# Changing a nanobody side by side with its target: the GSKIP domain

Target, GSKIP domain-containing protein from Pancrustacea: MSCEEEKVLCKEQWRSEANAVIQDVSSGLLSAAVSEVLEITDGGIYINVSTLEGNKYCIELSPNGFAIVGNGFDVRDLKEKQYFETPYSLLDSLSPMYRENFYKQLSSKLEEVQKQRD

Starting binder, a nanobody, with each chain numbered sequentially from 1: QVQLVESGGGLVQAGGSLRLSCAASERTSNILLSGWFRQAPGKEREFVAAISRSGLWIDYADSVKGRFTISRDNNKNTISLQMNSLKPEDTAVYYCAAIVVTRRGFRYGEDPHWGQGTQVTVSS

Predicted structure:
């Protein structure tokens, strides 16, 4: 309840942000969901993704951006992190099938928006 | 505030070539997908080609495959369309389009933008 009075994201806000990200990228993935094992803190939240290739990753969302923290669900087995500013750039680096499905759908959005003249 | 400005259109004989360019006012990190559409007189605007920011995803309309090549220069914040073996039916206004990533908190939204168009006329 005091979350809105502080400028630091709370667990509920982190979950809301993560769910919005998941919605934005799901068309290019087999699955994506907030980790129910790794604790949500003021410093961030973890998202488990399964690519269409069948690879599994754990992704950290934090004030520093997006980072792969594990080569599997619910794990933080990577010692060094590479931060990406957007989930799109992170997933582009991981998954050719993400690129194929995600960008094909984006291209279709441009065609649909263009048809909505006036 | 992304503005897209096309250039390189003109008149060319059938079989000839043209190279279109599209400059964006924003730095390249904000553009997620870029593409070209065209509209001939009395027809609906149609898809021509698209390229992702990384350049690793590219798509073409069947009617231009093998003749047109889309490319992206992230350093110059431009995309280009090399059009070879042009035909009279390629005559159209060509529009640059982009989906821009806009930041809202930690989430990024998708915001489509369109240029004003450049005329390509292919004479027989």
């Amino acid at each position: 309840m005091s979350c809105e009075e502080e400028k630091v994201l709370c667990k509920e806000q982190w979950r809301s942000e993560a769910n919005a990200v998941i919605q934005d990228v799901s068309s290019g993935l087999l699955s994506a969901a907030v980790s129910e094992v790794l604790e949500i803190t003021d410093g961030g939240i973890y998202i488990n993704v399964s690519t269409l290739e069948g690879n599994k990753y754990c992704i950290e969302l934090s004030p520093n951006g997006f980072a792969i923290v594990g080569n599997g669900f619910d794990v933080r087995d990577l010692k060094e992190k590479q931060y990406f500013e957007t989930p799109y750039s992170l997933l582009d680096s991981l998954s050719p099938m993400y690129r194929e499905n995600f960008y094909k759908q984006l291209s279709s959005k441009l065609e649909e928006v263009q048809k909505q003249r006036d | 505030q992304v503005q897209l400005v096309e250039s390189g259109g003109g008149l060319v004989q059938a079989g000839g070539s043209l190279r279109l360019s599209c400059a964006a006012s924003e730095r390249t990190s904000n553009i997620l997908l870029s593409g070209w559409f065209r509209q001939a007189p009395g027809k609906e605007r149609e898809f021509v080609a698209a390229i992702s920011r990384s350049g690793l995803w590219i798509d073409y309309a069947d009617s231009v495959k093998g003749r047109f090549t889309i490319s992206r220069d992230n350093n110059k914040n431009t995309i280009s369309l090399q059009m070879n073996s042009l035909k009279p039916e390629d005559t159209a206004v060509y529009y640059c389009a982009a989906i821009v990533v806009t930041r809202r908190g930690f989430r990024y939204g998708e915001d489509p933008h369109w240029g004003q168009g450049t005329q390509v006329t292919v004479s027989s």

Every structure and every binding outcome below is computed, not measured, and any of them may be mistaken.

## 1. L56W, W57Y and V101I

Carrying L56W, W57Y and V101I, the binder is probably a much weaker binder than the best design so far, which remains the starting design. L56 and W57 sit in CDR2, where L56 lies against the target's R99 and W57 covers R99, E100, Y103 and K104. V101, in CDR3, touches the target's Y88. The model finds no reliable pose for the variant, so the loss can't be assigned to any one replacement.

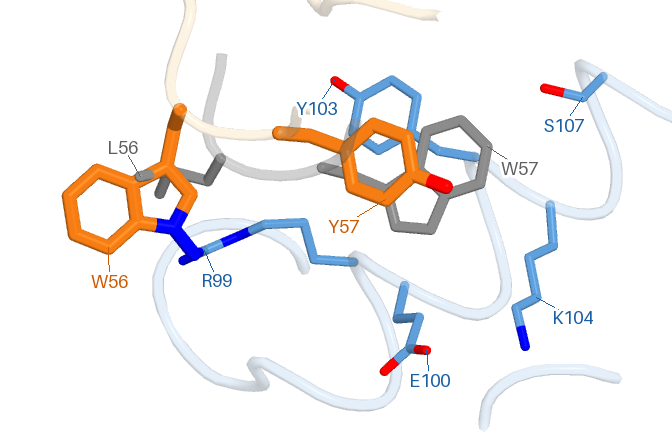
L56W and W57Y in CDR2, near the target's R99, E100, Y103 and K104, with the old side chains in gray, the new ones in orange and the target in blue. Only one of the repeated predictions is pictured each time, with dashes for its possible hydrogen bonds; the text follows the consensus of the predictions, so the two can differ.

## 2. L56V, G105N, R107Y and Y108F

Assuming the binder acquires L56V, G105N, R107Y and Y108F, the complex with the target is predicted to be far less stable, and the starting design stays in place. Three of these positions are in CDR3. There, R107 bonds through its backbone to the target's E17 and rests on A20, while Y108 reaches the backbone of E85 and covers T86, P87 and Y88. No trustworthy new pose emerges, so the contacts leave the cause open.

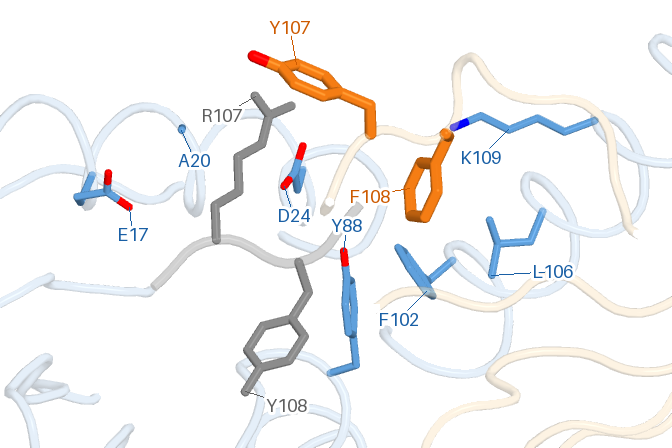
R107Y and Y108F, laid onto the earlier design's pose, near the target's E17, A20 and Y88.

## 3. L32M, Y108F and P112N

Carrying L32M, Y108F and P112N, the binder is predicted to bind about as well as the best design so far, so nothing is carried forward. In CDR1, M32 keeps L32's contacts with the target's Y88, F102 and L106 but loses Y103. In CDR3, F108 gives up Y108's hydrogen bonds yet adds F66 to its contacts with T86, P87 and Y88. N112 touches L110 instead of V113. Perhaps the gained nonpolar contact offsets the lost hydrogen bonds.

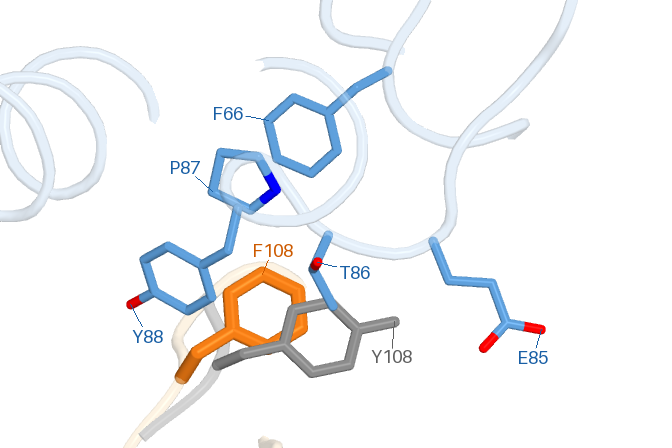
Y108F beside the target's F66, E85, T86, P87 and Y88.

## 4. L56G, D59F, F106W and Y108W

The set L56G, D59F, F106W and Y108W is worth a look, because it is predicted to impair binding to the target severely; the starting design remains the reference. D59, in CDR2, forms a salt bridge with the target's K104, which an uncharged phenylalanine can't do. F106, in CDR3, lies among L9, W14, E17 and L61. The variant has no dependable pose, so how the two new tryptophans would sit is unknown.

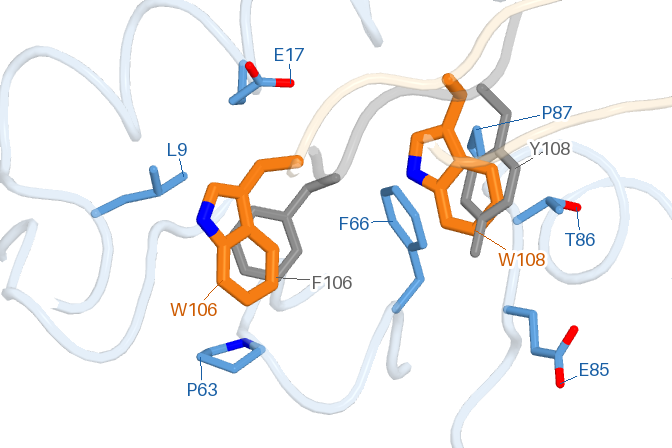
F106W and Y108W in CDR3, near the target's L9, E17, F66, T86 and P87.

## 5. L32M, A50K, S52K and F106L

If L32M, A50K, S52K and F106L are tested together, they should come out far behind the best design so far, according to the model, and none is kept. In CDR2, S52 touches the target's Y103, while A50 has no steady contact. F106L exchanges an aromatic ring for a smaller, nonaromatic side chain where the binder meets W14. That may cost some packing, but with no clear pose the four replacements can't be separated.

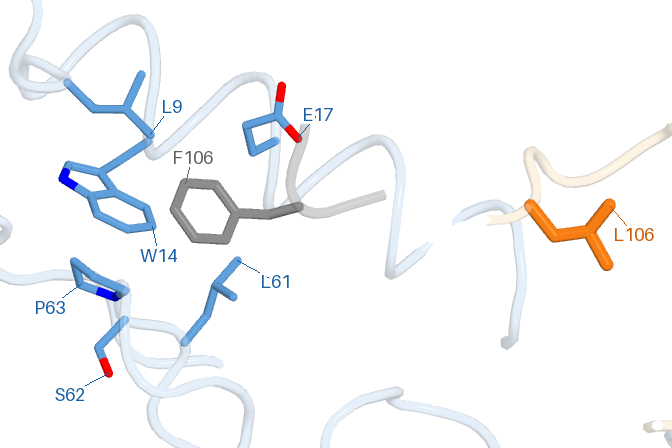
F106L, laid onto the earlier design's pose, near the target's L9, W14, E17 and L61.

## 6. D59S, Y108I and E110L

In the presence of D59S, Y108I and E110L, binding to the target appears enhanced in the predictions, and all three are carried forward. The gain comes despite lost polar contacts: S59 no longer pairs with the target's K104, and L110 no longer pairs with K109. I108 rests on F66 and Y88, and L110 also meets Y88. Elsewhere, R103 gains a hydrogen bond to the backbone of E85. Added nonpolar contact around Y88 may help, though the three changes arrive together.

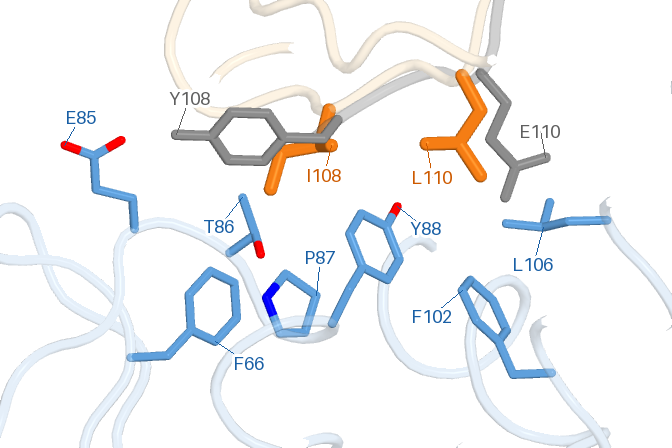
Y108I and E110L in CDR3, near the target's F66, T86, P87 and Y88.

## 7. W57Y, S59D, I108F and L110D

Carrying W57Y, S59D, I108F and L110D, the binder is probably a much weaker binder than the best design so far, which is left unchanged. Y57 still covers the target's E100, Y103 and K104 but lacks W57's hydrogen bond to E100. D59 finds no steady partner. F108 broadens its contacts to F66, T86, P87 and Y88, while D110 leaves Y88 for a salt bridge with K109. The mixture hides which replacement does the harm.

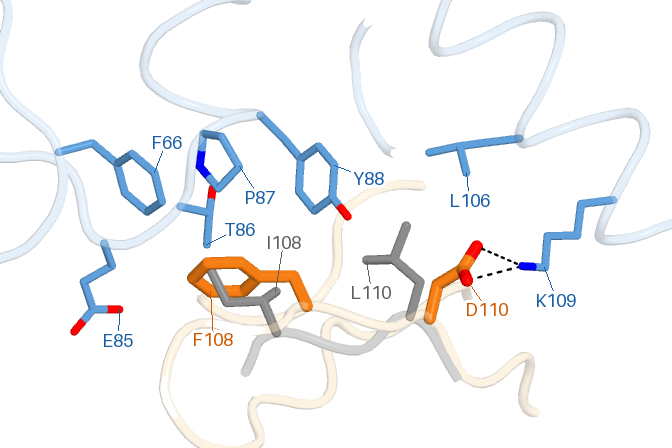
I108F and L110D, near the target's F66, P87, Y88 and K109.

## 8. L32R, L56N, R107L and P112K

Assuming the binder acquires L32R, L56N, R107L and P112K, the complex with the target is expected to be far less stable, so the best design so far stands. L32 lies against the target's Y88, F102, Y103 and L106, a largely nonpolar setting in which a charged arginine is a plausible burden. R107L also removes a positive charge near E17. The pose is too uncertain to show what each change does.

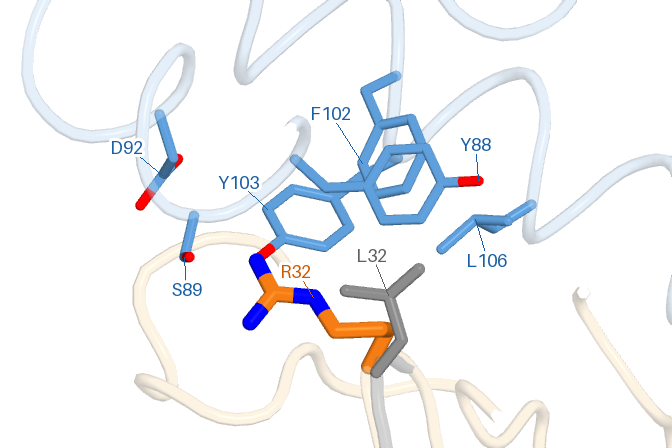
L32R in CDR1, near the target's Y88, F102, Y103 and L106.

## 9. L56Y

Carrying L56Y, the binder is predicted to bind worse than the best design so far, and L56 is retained. This replacement is tried alone, so the loss belongs to it. Yet Y56 still rests on the target's R99, as L56 does, and R107 even gains a hydrogen bond to S16. The listed contacts don't explain the decline.

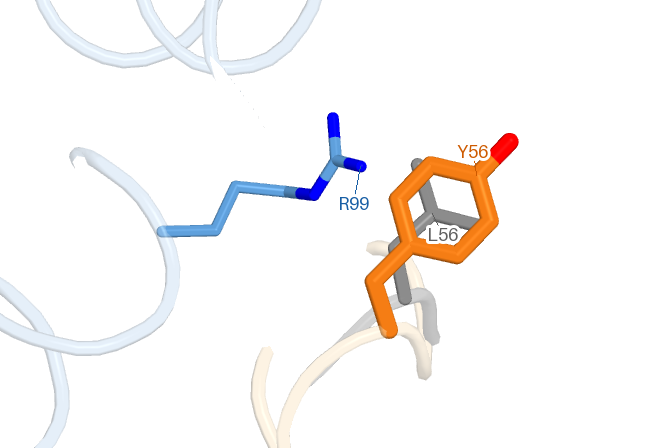
L56Y in CDR2, beside the target's R99.

## 10. S52F, L56K, I99V and F106Y

The set S52F, L56K, I99V and F106Y is worth a look, because it is predicted to impair binding to the target badly; none of it is kept. L56K puts a positive charge where L56 meets the target's positively charged R99, a likely source of repulsion. I99, in CDR3, touches L110, and F106 sits among L9, W14, E17 and P63. Without a confident pose, blame can't be divided among the four.

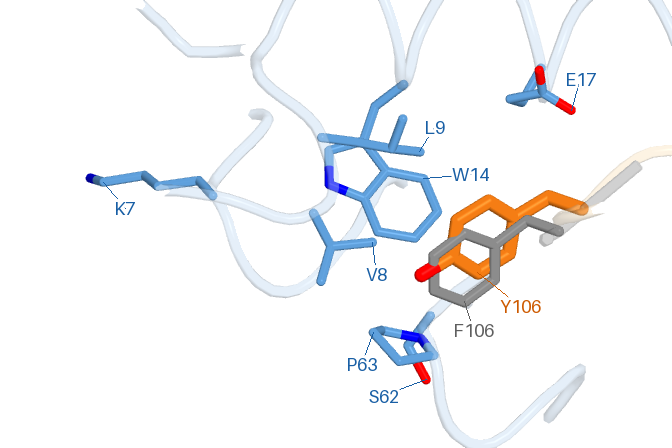
F106Y in CDR3, near the target's L9, W14, E17 and P63.

## 11. I108F

If I108F is tested, it should come out far ahead of the best design so far, by the model's reckoning, and it is carried forward. I108 touches the target's F66 and Y88; F108 keeps both and adds T86 and P87. The broad, nonpolar aromatic ring probably suits this patch better than the smaller isoleucine. Nearby, W57 regains contact with R99 and F106 with L61, although V101 loses Y88.

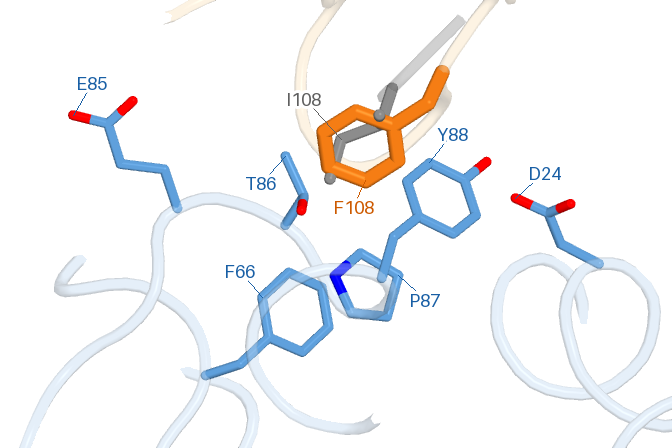
I108F in CDR3, near the target's F66, T86, P87 and Y88.

## 12. R107V

In the presence of R107V, binding to the target appears greatly diminished in the predictions, and R107 stays. R107 forms a salt bridge with the target's E17, a hydrogen bond to S16 and a contact with A20. V107 has only a marginal touch on E17. Since valine carries no charge, the missing salt bridge is the likeliest reason. F106 also loses L61 and F66.

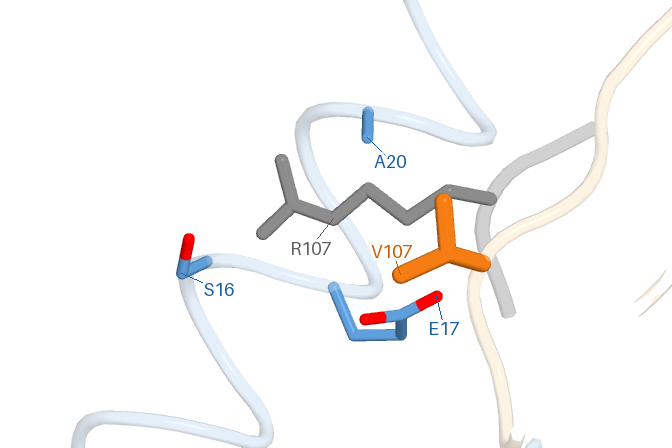
R107V in CDR3, near the target's S16, E17 and A20.

## 13. W57P

Carrying W57P, the binder is probably a much weaker binder than the best design so far, so W57 is retained. W57 spans the target's R99, E100, Y103 and K104 and hydrogen-bonds to E100. P57 has no steady contact with the target, and neighboring L56 loses R99 too. Proline is smaller and has no aromatic ring, which probably leaves this surface uncovered.

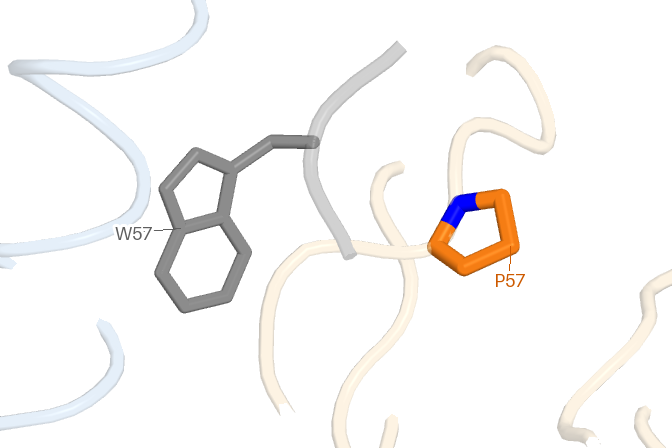
W57P in CDR2, with the old binder laid onto the new pose and no target residue close enough to be drawn.

## 14. S54N, I99V, R103W and G109S

Assuming the binder acquires S54N, I99V, R103W and G109S, the complex with the target is predicted to be more stable, and all four are carried forward. N54 keeps S54's hydrogen bond to the target's D92, and V99 keeps I99's contacts with L106 and L110. S109, like G109, has no steady contact. The clearest change is W103, which covers E85 and T86 where R103 had only a slight touch. That larger aromatic surface may contribute, but the trial doesn't isolate it.

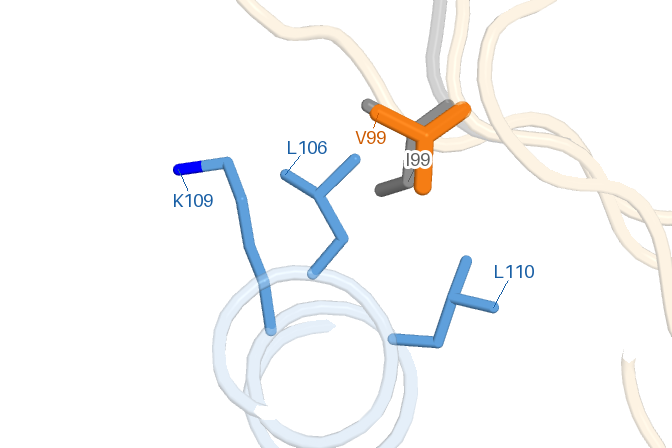
I99V in CDR3, near the target's L106 and L110.

## 15. L56Y, F108Y and P112S

Carrying L56Y, F108Y and P112S, the binder is predicted to bind much worse than the best design so far, which holds its place. Y56 loses the target's R99. Y108 hydrogen-bonds to D24 and Y88 but leaves F66, T86 and P87, and S112 has only a faint contact with L110. N54 also loses D92. The new hydrogen bonds evidently don't make up for the combined losses.

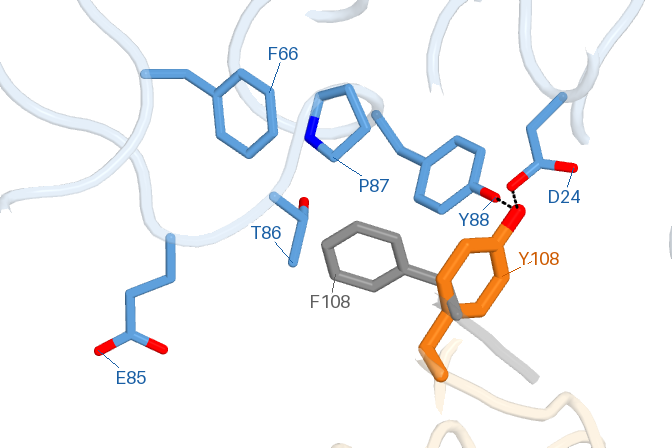
F108Y in CDR3, near the target's D24, F66, T86, P87 and Y88.

## 16. L110R

L110R is worth a look, because it is predicted to impair binding to the target severely, and L110 is kept. L110 lies against the target's Y88, F102, L106 and K109. R110 holds on to Y88 and F102 and gains a salt bridge with D24, but loses L106 and K109. Placing a positive charge near positively charged K109 is probably unfavorable. N54's bond to D92 disappears as well.

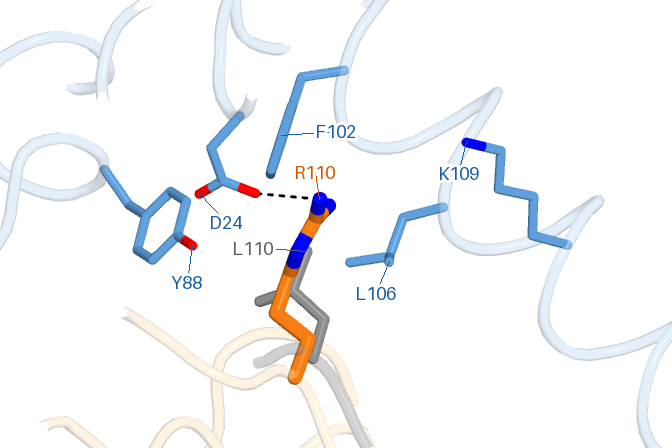
L110R in CDR3, near the target's D24, Y88, F102, L106 and K109.

## 17. L32Y, S52R, R107T and L110I

If L32Y, S52R, R107T and L110I are tested together, they should come out far behind the best design so far, the model suggests, and none is adopted. R107T removes the positive charge that pairs with the target's E17, a likely part of the loss. L32 touches F102 and L106, and S52 touches Y103. No firm pose shows where the new side chains go, so their shares remain unknown.

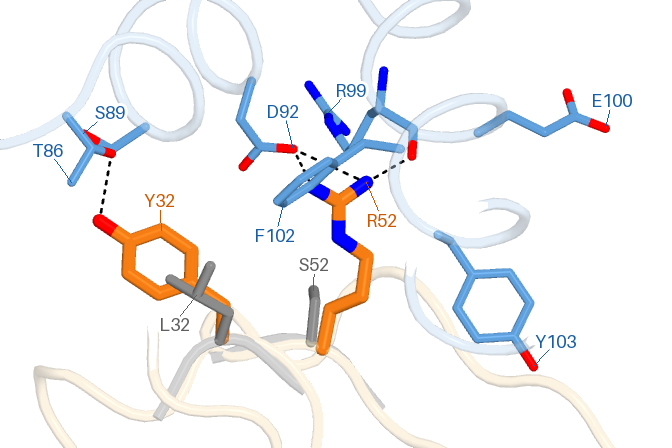
L32Y and S52R, near the target's R99, F102 and Y103.

## 18. F108Y

In the presence of F108Y, binding to the target appears greatly diminished in the predictions, and F108 stays. Y108 keeps the target's P87 and Y88 but loses F66 and T86, while L110 loses L106. The two side chains differ only by tyrosine's hydroxyl, so its added polarity in this mostly nonpolar patch is a plausible cause.

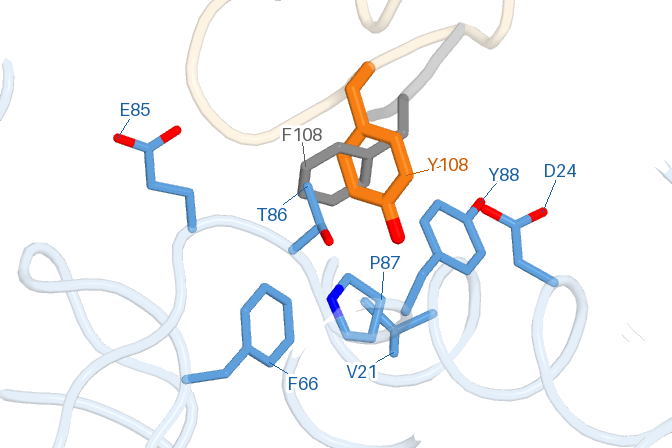
F108Y in CDR3, near the target's F66, T86, P87 and Y88.

## The best design and what this target wants

The overall best is the design from trial 14. It differs from the start by S54N, D59S, I99V, R103W, Y108F, G109S and E110L, and is predicted to bind far better: QVQLVESGGGLVQAGGSLRLSCAASERTSNILLSGWFRQAPGKEREFVAAISRNGLWISYADSVKGRFTISRDNNKNTISLQMNSLKPEDTAVYYCAAVVVTWRGFRFSLDPHWGQGTQVTVSS

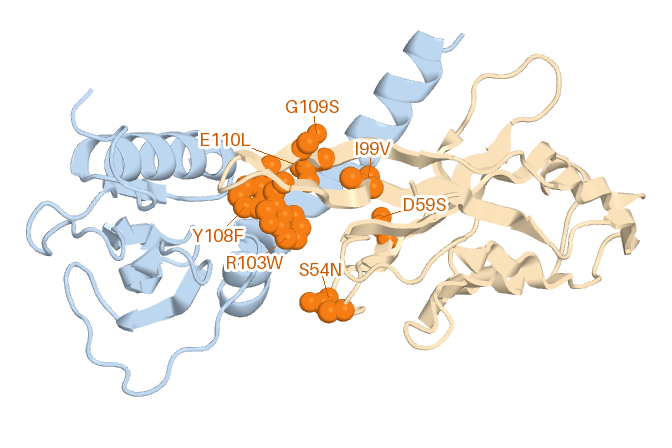
The whole final complex, with the target in pale blue, the binder in pale orange and the side chains that differ from the start as orange spheres.

The predictions favor a nonpolar aromatic side chain at 108, facing the target's F66, T86, P87 and Y88. In the later designs, phenylalanine beats both isoleucine and tyrosine when each is compared alone. Position 110, facing Y88, F102, L106 and K109, favors leucine; arginine fails alone, and aspartate fails within a group.

At 107, keep arginine to pair with E17, since valine alone is costly. At 57, keep tryptophan across R99, E100, Y103 and K104: proline fails alone, while tyrosine appears only in losing groups. Leucine at 56 is also favored, though its contact with R99 doesn't explain why tyrosine is worse.

Other lessons are less certain. F106 fills a pocket near W14, E17, L61 and F66, and its replacements fail only in groups. Tryptophan at 103 and asparagine at 54 belong to a winning group, without separate proof. The salt bridge from D59 to K104 seems dispensable, as its loss accompanies a gain. Above all, avoid trading broad nonpolar contact for an isolated polar bond, and avoid removing the charge that answers E17.